# An antibody Fv at the surface of a bacterial glutaredoxin family protein

The target, a bacterial glutaredoxin family protein: MANFTRVEGKDKGRIELYAISTCVWCKKARNLLDERGVEYFYIYVDLLESEENSKIKEDIKKWNPLCSFPTLIFDGERCVVGFDEGKILKELG

The starting antibody Fv: VH: EVKLEESGGGLVQPGGSMKLSCAASGFNFKKQPMDWVRQSPEKGLEWVAEIEPKSRNYAIHYAESVKGRFTVSRDDSKSSVYLQMNSLRAEDTGIYYCSGVQLAYWGQGTLVTVSA VL: QVVLTQSPGIMSASPGEKVTITCSASSSVYNVYWFQQKPGTSPKLWIYSTSQLVSGVPARFRGSGSGTSYSLTISRMEAEDAATYYCQQEYNGIITFGGGTKLEIK

Here is the predicted structure of the unmutated complex.
């Protein structure tokens, strides 16, 4: 598995956040998840070695062909593209 | 490469019925909501319906203008989504698009003409 | 449901002019999305999540806004920017589009 960082919180299912370390929208996505106190996992794709960076981008494209950031995956089942508070809140229930 | 191909449009009389189909490829179809959006010169783009994936119990949302007359469905084994249109009216005339990945990708559309 | 009102309905701009298209929501929404459509083609997602450009969209495009007031701006009009632009939002599972703005090149 890639180098995801776990943030402790309430179990609302498996939440994975693909991000860029300097991306304002990615920071907003983390802030929202942190404010809701939910457990999630995140990775800064721009900080990965070239080979793993390329592999992770191909994985993202299976969910989000735009390969844009942030990309959130819920329960390994559903994708939210970009920072969309309404869609993220919908997934958190 | 994401592909969405609509079919089933044509000419139909008011009060008639028609079923549209959309075949999808190039993304995780089974895990994405799928949408129908229509377009006419009079109203521009108008969202019609959305069907959610199995993981959200295939929940369905309709625009008020079509509720009770249209039924959206999907067949995950065929990567296909459908729109059954009944009690058609002149104002249902337009190009019907299948859309996926949160409206990021659109087919070419299929023309539905409701005219006597 | 949330009504999106775009302004203007039609406009013309010369090359190099700044263009601003507005999208007003009848009640507060989380984000607005923008689509570009040229005659004979399907709409293309152009700006997502209010201000994020789709890959390949020229940097002269900018999206902005919050609450009920959103805009698409082109810093310097180019001939290829002539198209119809639609705003779109989703609230409580219901999707609505603005009426469109037809942008023509002079």
């Amino acid at each position: 598995m890639a180098n995801f960082t776990r943030v402790e919180g309430k179990d609302k299912g498996r939440i994975e956040l693909y991000a860029i370390s300097t991306c304002v929208w990615c920071k907003k996505a983390r802030n929202l998840l942190d404010e809701r106190g939910v457990e999630y996992f995140y990775i800064y794709v721009d900080l990965l070695e070239s080979e793993e960076n390329s592999k992770i981008k191909e994985d993202i494209k299976k969910w989000n062909p735009l390969c844009s950031f942030p990309t959130l995956i819920f329960d390994g089942e559903r994708c939210v593209v970009g920072f969309d508070e309404g869609k993220i809140l919908k997934e958190l229930g | 490469e994401v592909k969405l191909e609509e079919s089933g449009g044509g000419l139909v009389q008011p009060g008639g019925s028609m079923k549209l189909s959309c075949a999808a490829s190039g993304f995780n179809f089974k895990k994405q909501p799928m949408d129908w959006v229509r377009q006419s010169p009079e109203k521009g783009l108008e969202w019609v319906a959305e069907i959610e994936p199995k993981s959200r119990n295939y929940a369905i949302h309709y625009a008020e203008s079509v509720k009770g007359r249209f039924t959206v469905s999907r067949d995950d084994s065929k990567s296909s989504v459908y729109l059954q249109m009944n009690s058609l009216r002149a104002e249902d005339t337009g190009i019907y698009y299948c859309s996926g990945v949160q409206l990021a990708y659109w087919g070419q559309g299929t023309l539905v003409t409701v005219s006597a | 449901q949330v009504v999106l009102t775009q302004s203007p309905g039609i406009m013309s701009a010369s090359p190099g002019e700044k263009v601003t298209i507005t999208c007003s929501a009848s009640s507060s929404v989380y984000n607005v999305y923008w689509f570009q459509q040229k005659p004979g083609t399907s709409p293309k997602l152009w700006i997502y999540s209010t201000s994020q450009l789709v890959s390949g969209v020229p940097a002269r495009f900018r999206g902005s806004g919050s609450g009920t007031s959103y805009s698409l701006t082109i810093s310097r009009m180019e001939a290829e920017d002539a198209a119809t632009y639609y705003c779109q939002q989703e609230y409580n599972g219901i999707i609505t589009f603005g009426g469109g703005t037809k942008l023509e090149i002079k």

## The site

In the starting model, the heavy chain lay against the target's Trp63, Pro65 and Leu66 and the strand from Glu77 to Cys79, and reached Lys87 and Lys90. The light chain covered the target's Trp25, Ser68 and much of the stretch from Gly82 to Leu89. Antibody residues are numbered sequentially along each chain, not by a standard antibody scheme.

Every structure and outcome here was computed, and no affinity was measured. Each trial was made on, and compared with, the best design up to that point, called the reference.

## Heavy-chain CDR1 and the surface around light-chain CDR2

Trial 1 put arginine in place of heavy-chain Lys31 and histidine in place of heavy-chain Gln32, and predicted binding improved. Like the lysine, Arg31 rested against the target's Trp63 and Glu77, but it also formed a salt bridge with Glu77 and a hydrogen bond to the Gly76 backbone. His32 preserved the glutamine's hydrogen bond to the Trp63 backbone and added contact with Cys79. Meanwhile, heavy-chain Gln102 traded its bonds with Cys79 and Lys87 for one to the Val81 backbone. Neither replacement could be credited alone, and both entered the reference.

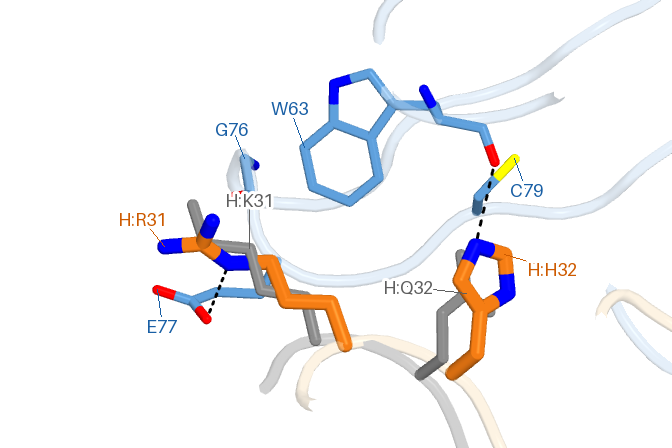
Arginine and histidine in place of heavy-chain Lys31 and Gln32 near the target's Trp63, Gly76, Glu77 and Cys79, with old side chains gray, new ones orange and target residues blue. Each close-up shows one of several predicted models, with close polar atoms joined by dashes; a bond that most other predictions lack is treated as absent in the text.

In trial 2, with serine in place of light-chain Tyr48, the binder was predicted to grip the target far better. This framework tyrosine had leaned on the target's Ser68 and Gly82, whereas the serine made no lasting contact, and some packing disappeared elsewhere too. The contacts did not explain the gain, though the bulky ring may have hindered the way the two surfaces settled together. Ser48 was carried forward.

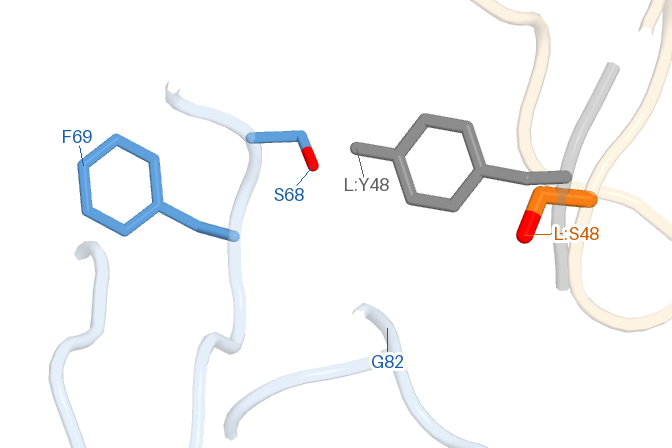
Serine in place of light-chain Tyr48, with the target's Ser68, Phe69 and Gly82.

Trial 3 concerned phenylalanine in place of light-chain Ser51, and modelled binding worsened sharply. The serine had hydrogen-bonded to the target's Trp25, while the phenylalanine could only lie against it. Heavy-chain Arg56 also came near the like charge of the target's Lys90. This CDR2 position apparently suited a small polar group better than a large ring, and Ser51 stayed.

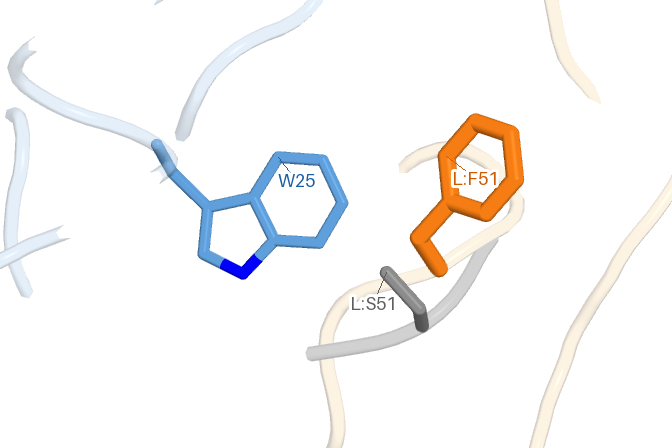
Phenylalanine in place of light-chain Ser51, beside the target's Trp25.

## Heavy-chain CDR2, CDR1 and the tip of light-chain CDR3

With glutamate in place of heavy-chain Pro53 in trial 4, expected binding was greatly reduced. The proline had only grazed the target's Arg78, and the variant could not be placed on the target with confidence, leaving no contacts to interpret. Proline restricts the backbone, so it may have been holding CDR2 in shape. It was retained.

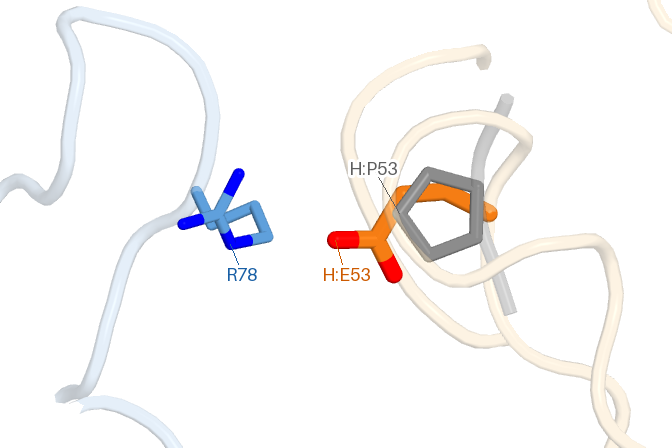
Glutamate in place of heavy-chain Pro53, with the target's Arg78.

As for trial 5, histidine in place of heavy-chain Arg31, predicted binding improved. In this comparison the arginine only lay against the target's Trp63 and Glu77, without the salt bridge seen earlier. Histidine kept that packing and hydrogen-bonded to the Glu77 backbone, while heavy-chain Asn28 gained contact with the target's Lys62. A compact polar ring seemed to fit better than a long, flexible cation, and His31 joined the reference.

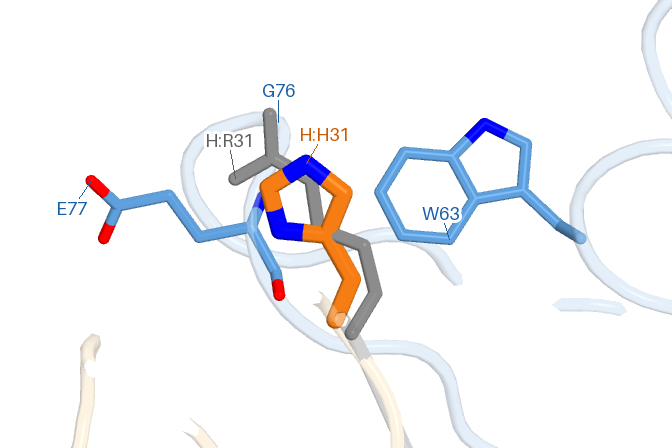
Histidine in place of heavy-chain Arg31, near the target's Trp63, Gly76 and Glu77.

In trial 6, isoleucine in place of heavy-chain Phe27 gave a far weaker modelled grip. The phenylalanine had sat against the target's Pro65, which isoleucine scarcely reached. Heavy-chain Asn28 also lost its backbone hydrogen bond with the target's Lys62, and heavy-chain His32 left Cys79. Aromatic rings pack well on proline, and this one probably supported the surrounding loop as well. Phe27 remained.

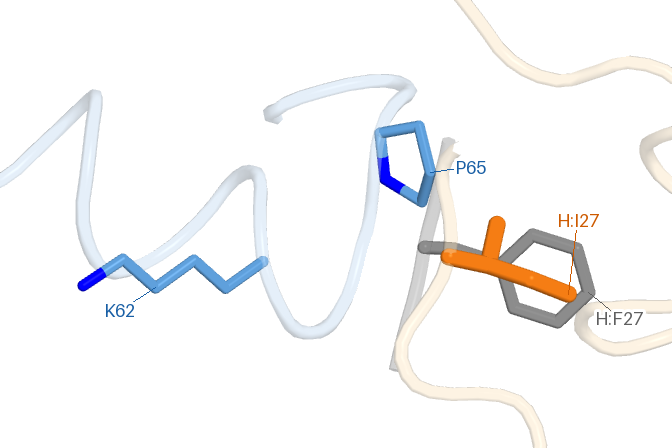
Isoleucine in place of heavy-chain Phe27, with the target's Lys62 and Pro65.

Trial 7 combined tryptophan in place of heavy-chain Asn28 with aspartate in place of light-chain Gly93, and computed binding improved. Trp28 gave up the asparagine's side-chain hydrogen bond to the target's Lys62 but kept the bond between their backbones, and its broad ring extended the packing from Lys62 to Trp63. Asp93 formed a salt bridge with the target's Lys90, where glycine had made no stable contact. Either could have supplied the gain, and both were carried forward.

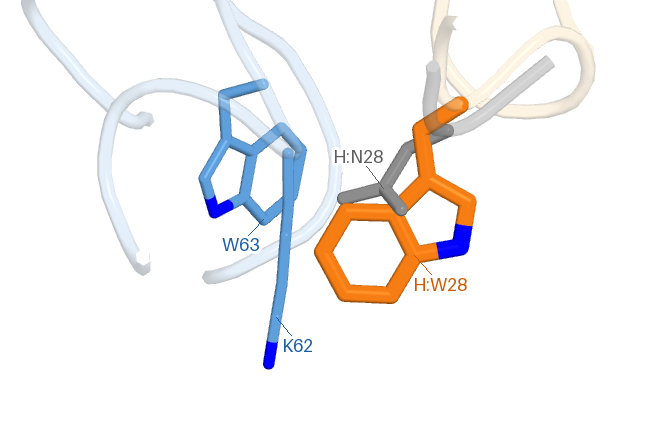
Tryptophan in place of heavy-chain Asn28, beside the target's Lys62 and Trp63.

## Light-chain loops facing the target's Phe83 to Lys87

With histidine in place of light-chain Asn31 in trial 8, predicted binding was about the same. The asparagine had only brushed the target's Phe83, Asp84 and Glu85. Histidine lay against them and hydrogen-bonded to the backbone at Phe83 and Glu85. The new bonds may merely have paid for the water they displaced, and the reference kept Asn31.

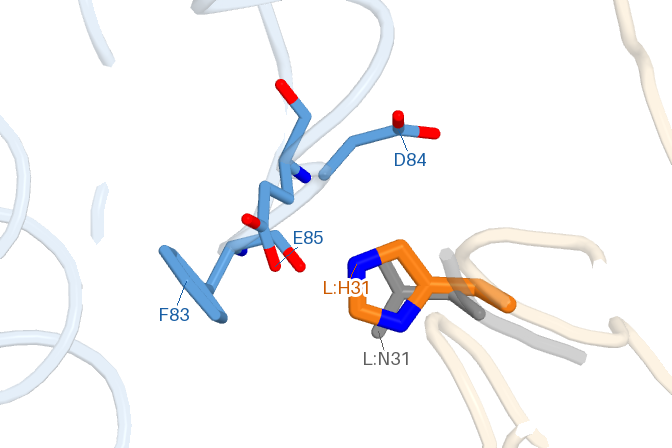
Histidine in place of light-chain Asn31, with the target's Phe83, Asp84 and Glu85.

In trial 9, phenylalanine in place of both light-chain Tyr33 and light-chain Glu90 left expected binding essentially unaffected. Position 33 exchanged a hydrogen bond with the target's Asp84 for packing against it, and position 90 exchanged a salt bridge with Lys87 for packing on Gly86 and Lys87. Heavy-chain Gln102 and Glu50 picked up polar contacts with Asp84 and Lys87, respectively, which may have offset the losses. Neither replacement was adopted.

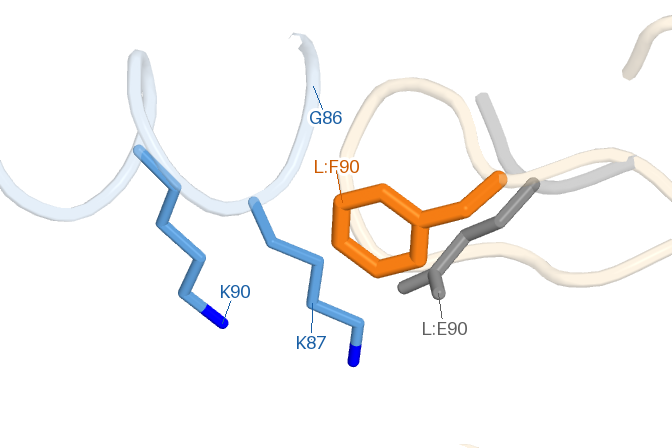
Phenylalanine in place of light-chain Glu90, near the target's Gly86, Lys87 and Lys90.

## Loops around the target's strand and adjoining helix

Trial 10 put aspartate in place of heavy-chain Ser55 and serine in place of heavy-chain Ala104, and the binder was predicted to grip worse. Ser55 had touched the target's Glu77 and Arg78 and hydrogen-bonded to the arginine. Aspartate made a salt bridge with Arg78 but brought negative charge close to Glu77. Position 104 hardly met the target's Leu66 in either form. Repulsion was a plausible cause, although the two replacements were not separated, and both were dropped.

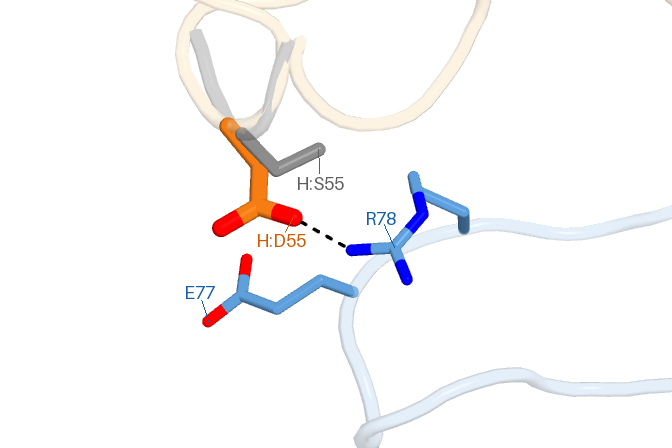
Aspartate in place of heavy-chain Ser55, beside the target's Glu77 and Arg78.

Trial 11 paired arginine in place of heavy-chain His32 with lysine in place of heavy-chain Arg56, and modelled binding worsened. Arg32 still touched the target's Cys79 but hydrogen-bonded to its backbone instead of that of Trp63. Lys56 behaved like the arginine before it, forming a salt bridge with the target's Glu91 while lying against the like-charged Arg78. The lost bond to Trp63 was the more visible change, but not a proven cause. The reference stood.

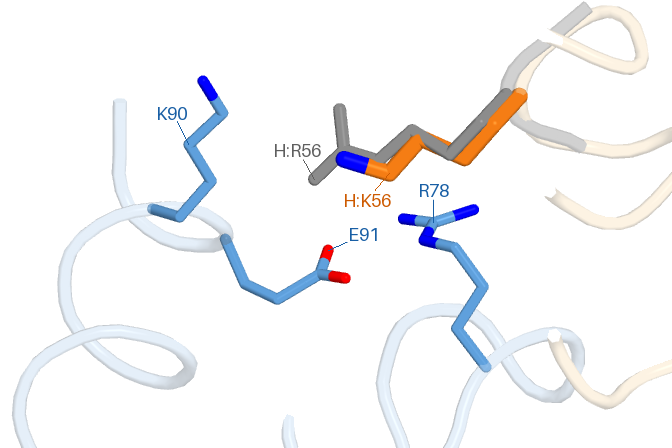
Lysine in place of heavy-chain Arg56, with the target's Arg78, Lys90 and Glu91.

With aspartate in place of heavy-chain Gln102 in trial 12, computed binding fell steeply. This CDR3 glutamine had lain across the target's Val80, Val81 and Lys87 and hydrogen-bonded to the Val81 backbone. The shorter aspartate kept that bond and gained a salt bridge with Lys87, but lost the packing on the valines. That loss, and the cost of burying a charge, probably outweighed the ion pair. Gln102 was kept.

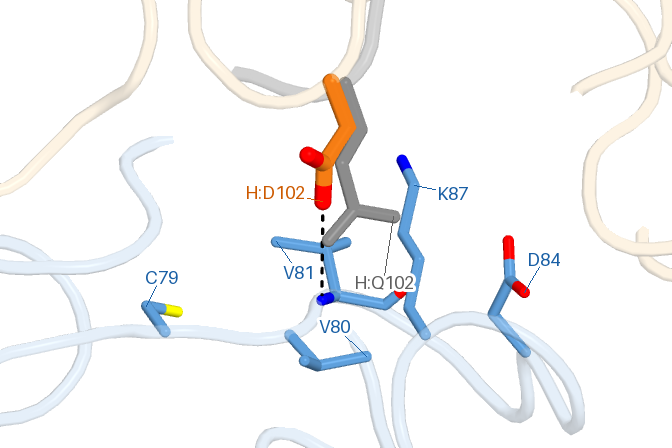
Aspartate in place of heavy-chain Gln102, among the target's Cys79, Val80, Val81, Asp84 and Lys87.

In trial 13, with leucine in place of heavy-chain Ser55 and glycine in place of light-chain Tyr30, predicted binding suffered badly. The model found no reliable arrangement for the complex, so the new contacts were unknown. Leucine could not offer the serine's hydrogen bond to the target's Arg78, and glycine had no side chain to replace the tyrosine ring on Glu85, Gly86 and Leu89. Either loss could have mattered, and neither replacement was kept.

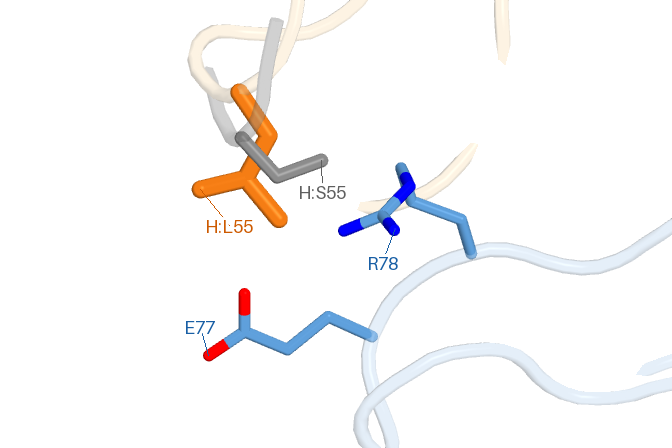
Leucine in place of heavy-chain Ser55, with the target's Glu77 and Arg78.

In trial 14, tryptophan in place of heavy-chain Val101 made the expected grip far worse. The valine had rested on the target's Pro65, and tryptophan also reached Asn64, Cys79 and Val81. However, heavy-chain Phe27 lost the target's Pro65, Trp28 lost its backbone bond with Lys62, and His32 lost Cys79. The large ring seemed to gain its contacts by crowding out CDR1, and Val101 stayed.

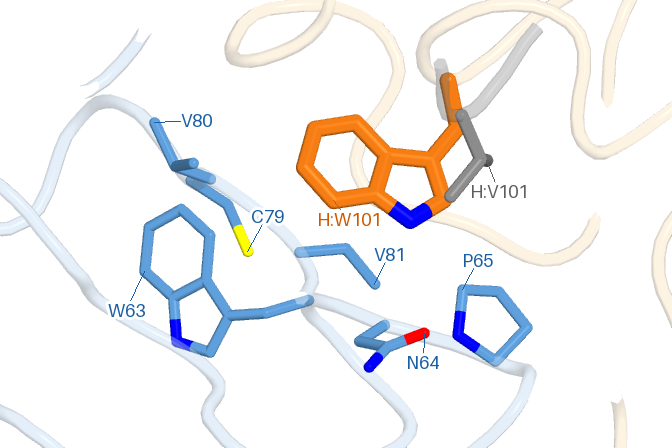
Tryptophan in place of heavy-chain Val101, near the target's Trp63 to Pro65 and Cys79 to Val81.

## Aromatic side chains in the CDR1 loops

Trial 15 concerned tyrosine in place of heavy-chain Phe27, and modelled binding held. The ring still met the target's Pro65, and heavy-chain Ala104 gained contact with the target's Leu66. Taken with the isoleucine result, this suggested that the aromatic ring mattered and the hydroxyl did not. Phe27 remained in the reference.

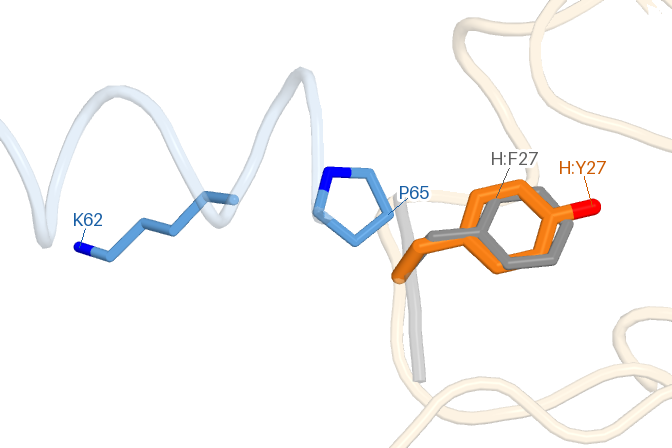
Tyrosine in place of heavy-chain Phe27, with the target's Lys62 and Pro65.

With phenylalanine in place of light-chain Tyr30 in trial 16, predicted binding was maintained. Both rings covered the target's Glu85, Gly86 and Leu89, so the hydroxyl appeared dispensable here too. With no clear gain, Tyr30 was retained.

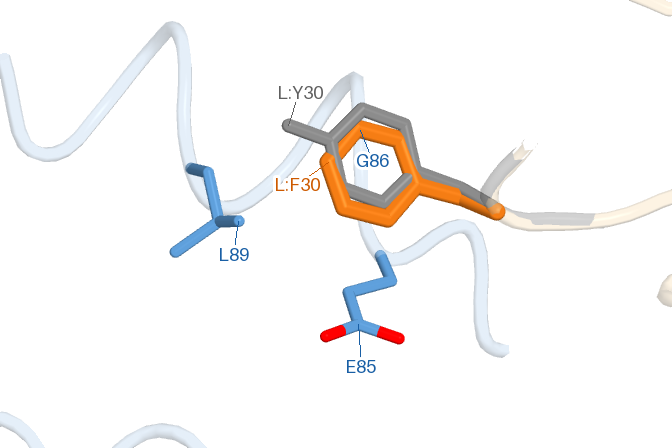
Phenylalanine in place of light-chain Tyr30, beside the target's Glu85, Gly86 and Leu89.

## The assembled interface

The best design was the one from trial 7, carrying heavy-chain Trp28, His31 and His32 and light-chain Ser48 and Asp93. It was predicted to bind far better than the starting Fv, and its interface was modelled with confidence.

Its sequence: VH: EVKLEESGGGLVQPGGSMKLSCAASGFWFKHHPMDWVRQSPEKGLEWVAEIEPKSRNYAIHYAESVKGRFTVSRDDSKSSVYLQMNSLRAEDTGIYYCSGVQLAYWGQGTLVTVSA VL: QVVLTQSPGIMSASPGEKVTITCSASSSVYNVYWFQQKPGTSPKLWISSTSQLVSGVPARFRGSGSGTSYSLTISRMEAEDAATYYCQQEYNDIITFGGGTKLEIK

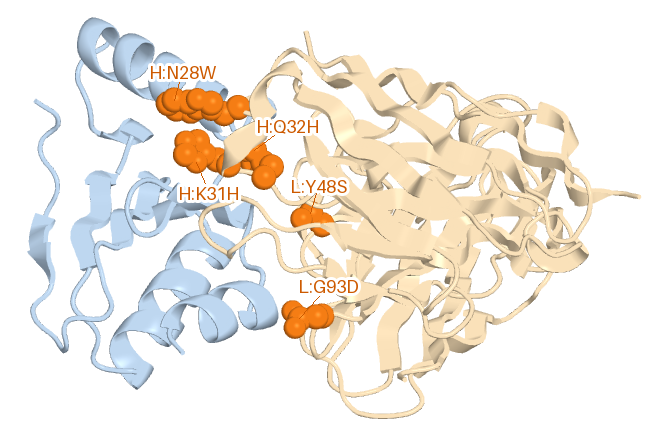
The whole final complex, with the target pale blue, the binder pale orange and side chains that differ from the start as orange spheres.

## What this target wants from a binder

Around the target's Lys62, Trp63 and Pro65, the predictions favored a ring-rich heavy-chain CDR1: phenylalanine or tyrosine at 27, histidine at 31 and, with less certainty because they arrived in pairs of replacements, tryptophan at 28 and histidine at 32. They favored a compact valine at heavy-chain 101, a neutral glutamine at 102 to cover the target's Val80 and Val81, and proline at 53. A small neutral serine appeared to suit heavy-chain 55, beside the opposite charges of the target's Glu77 and Arg78.

In the light chain, they favored serine at 48 and at 51, the latter bonding to the target's Trp25. Either aromatic ring served at 30, and aspartate at 93 was a plausible partner for the target's Lys90.

The predictions argued against bulk at light-chain 48 and 51 and heavy-chain 101, against losing the ring at heavy-chain 27, and against acids at heavy-chain 53 and 102. They gave little reason to add a contact or salt bridge at the expense of packing that was already in place.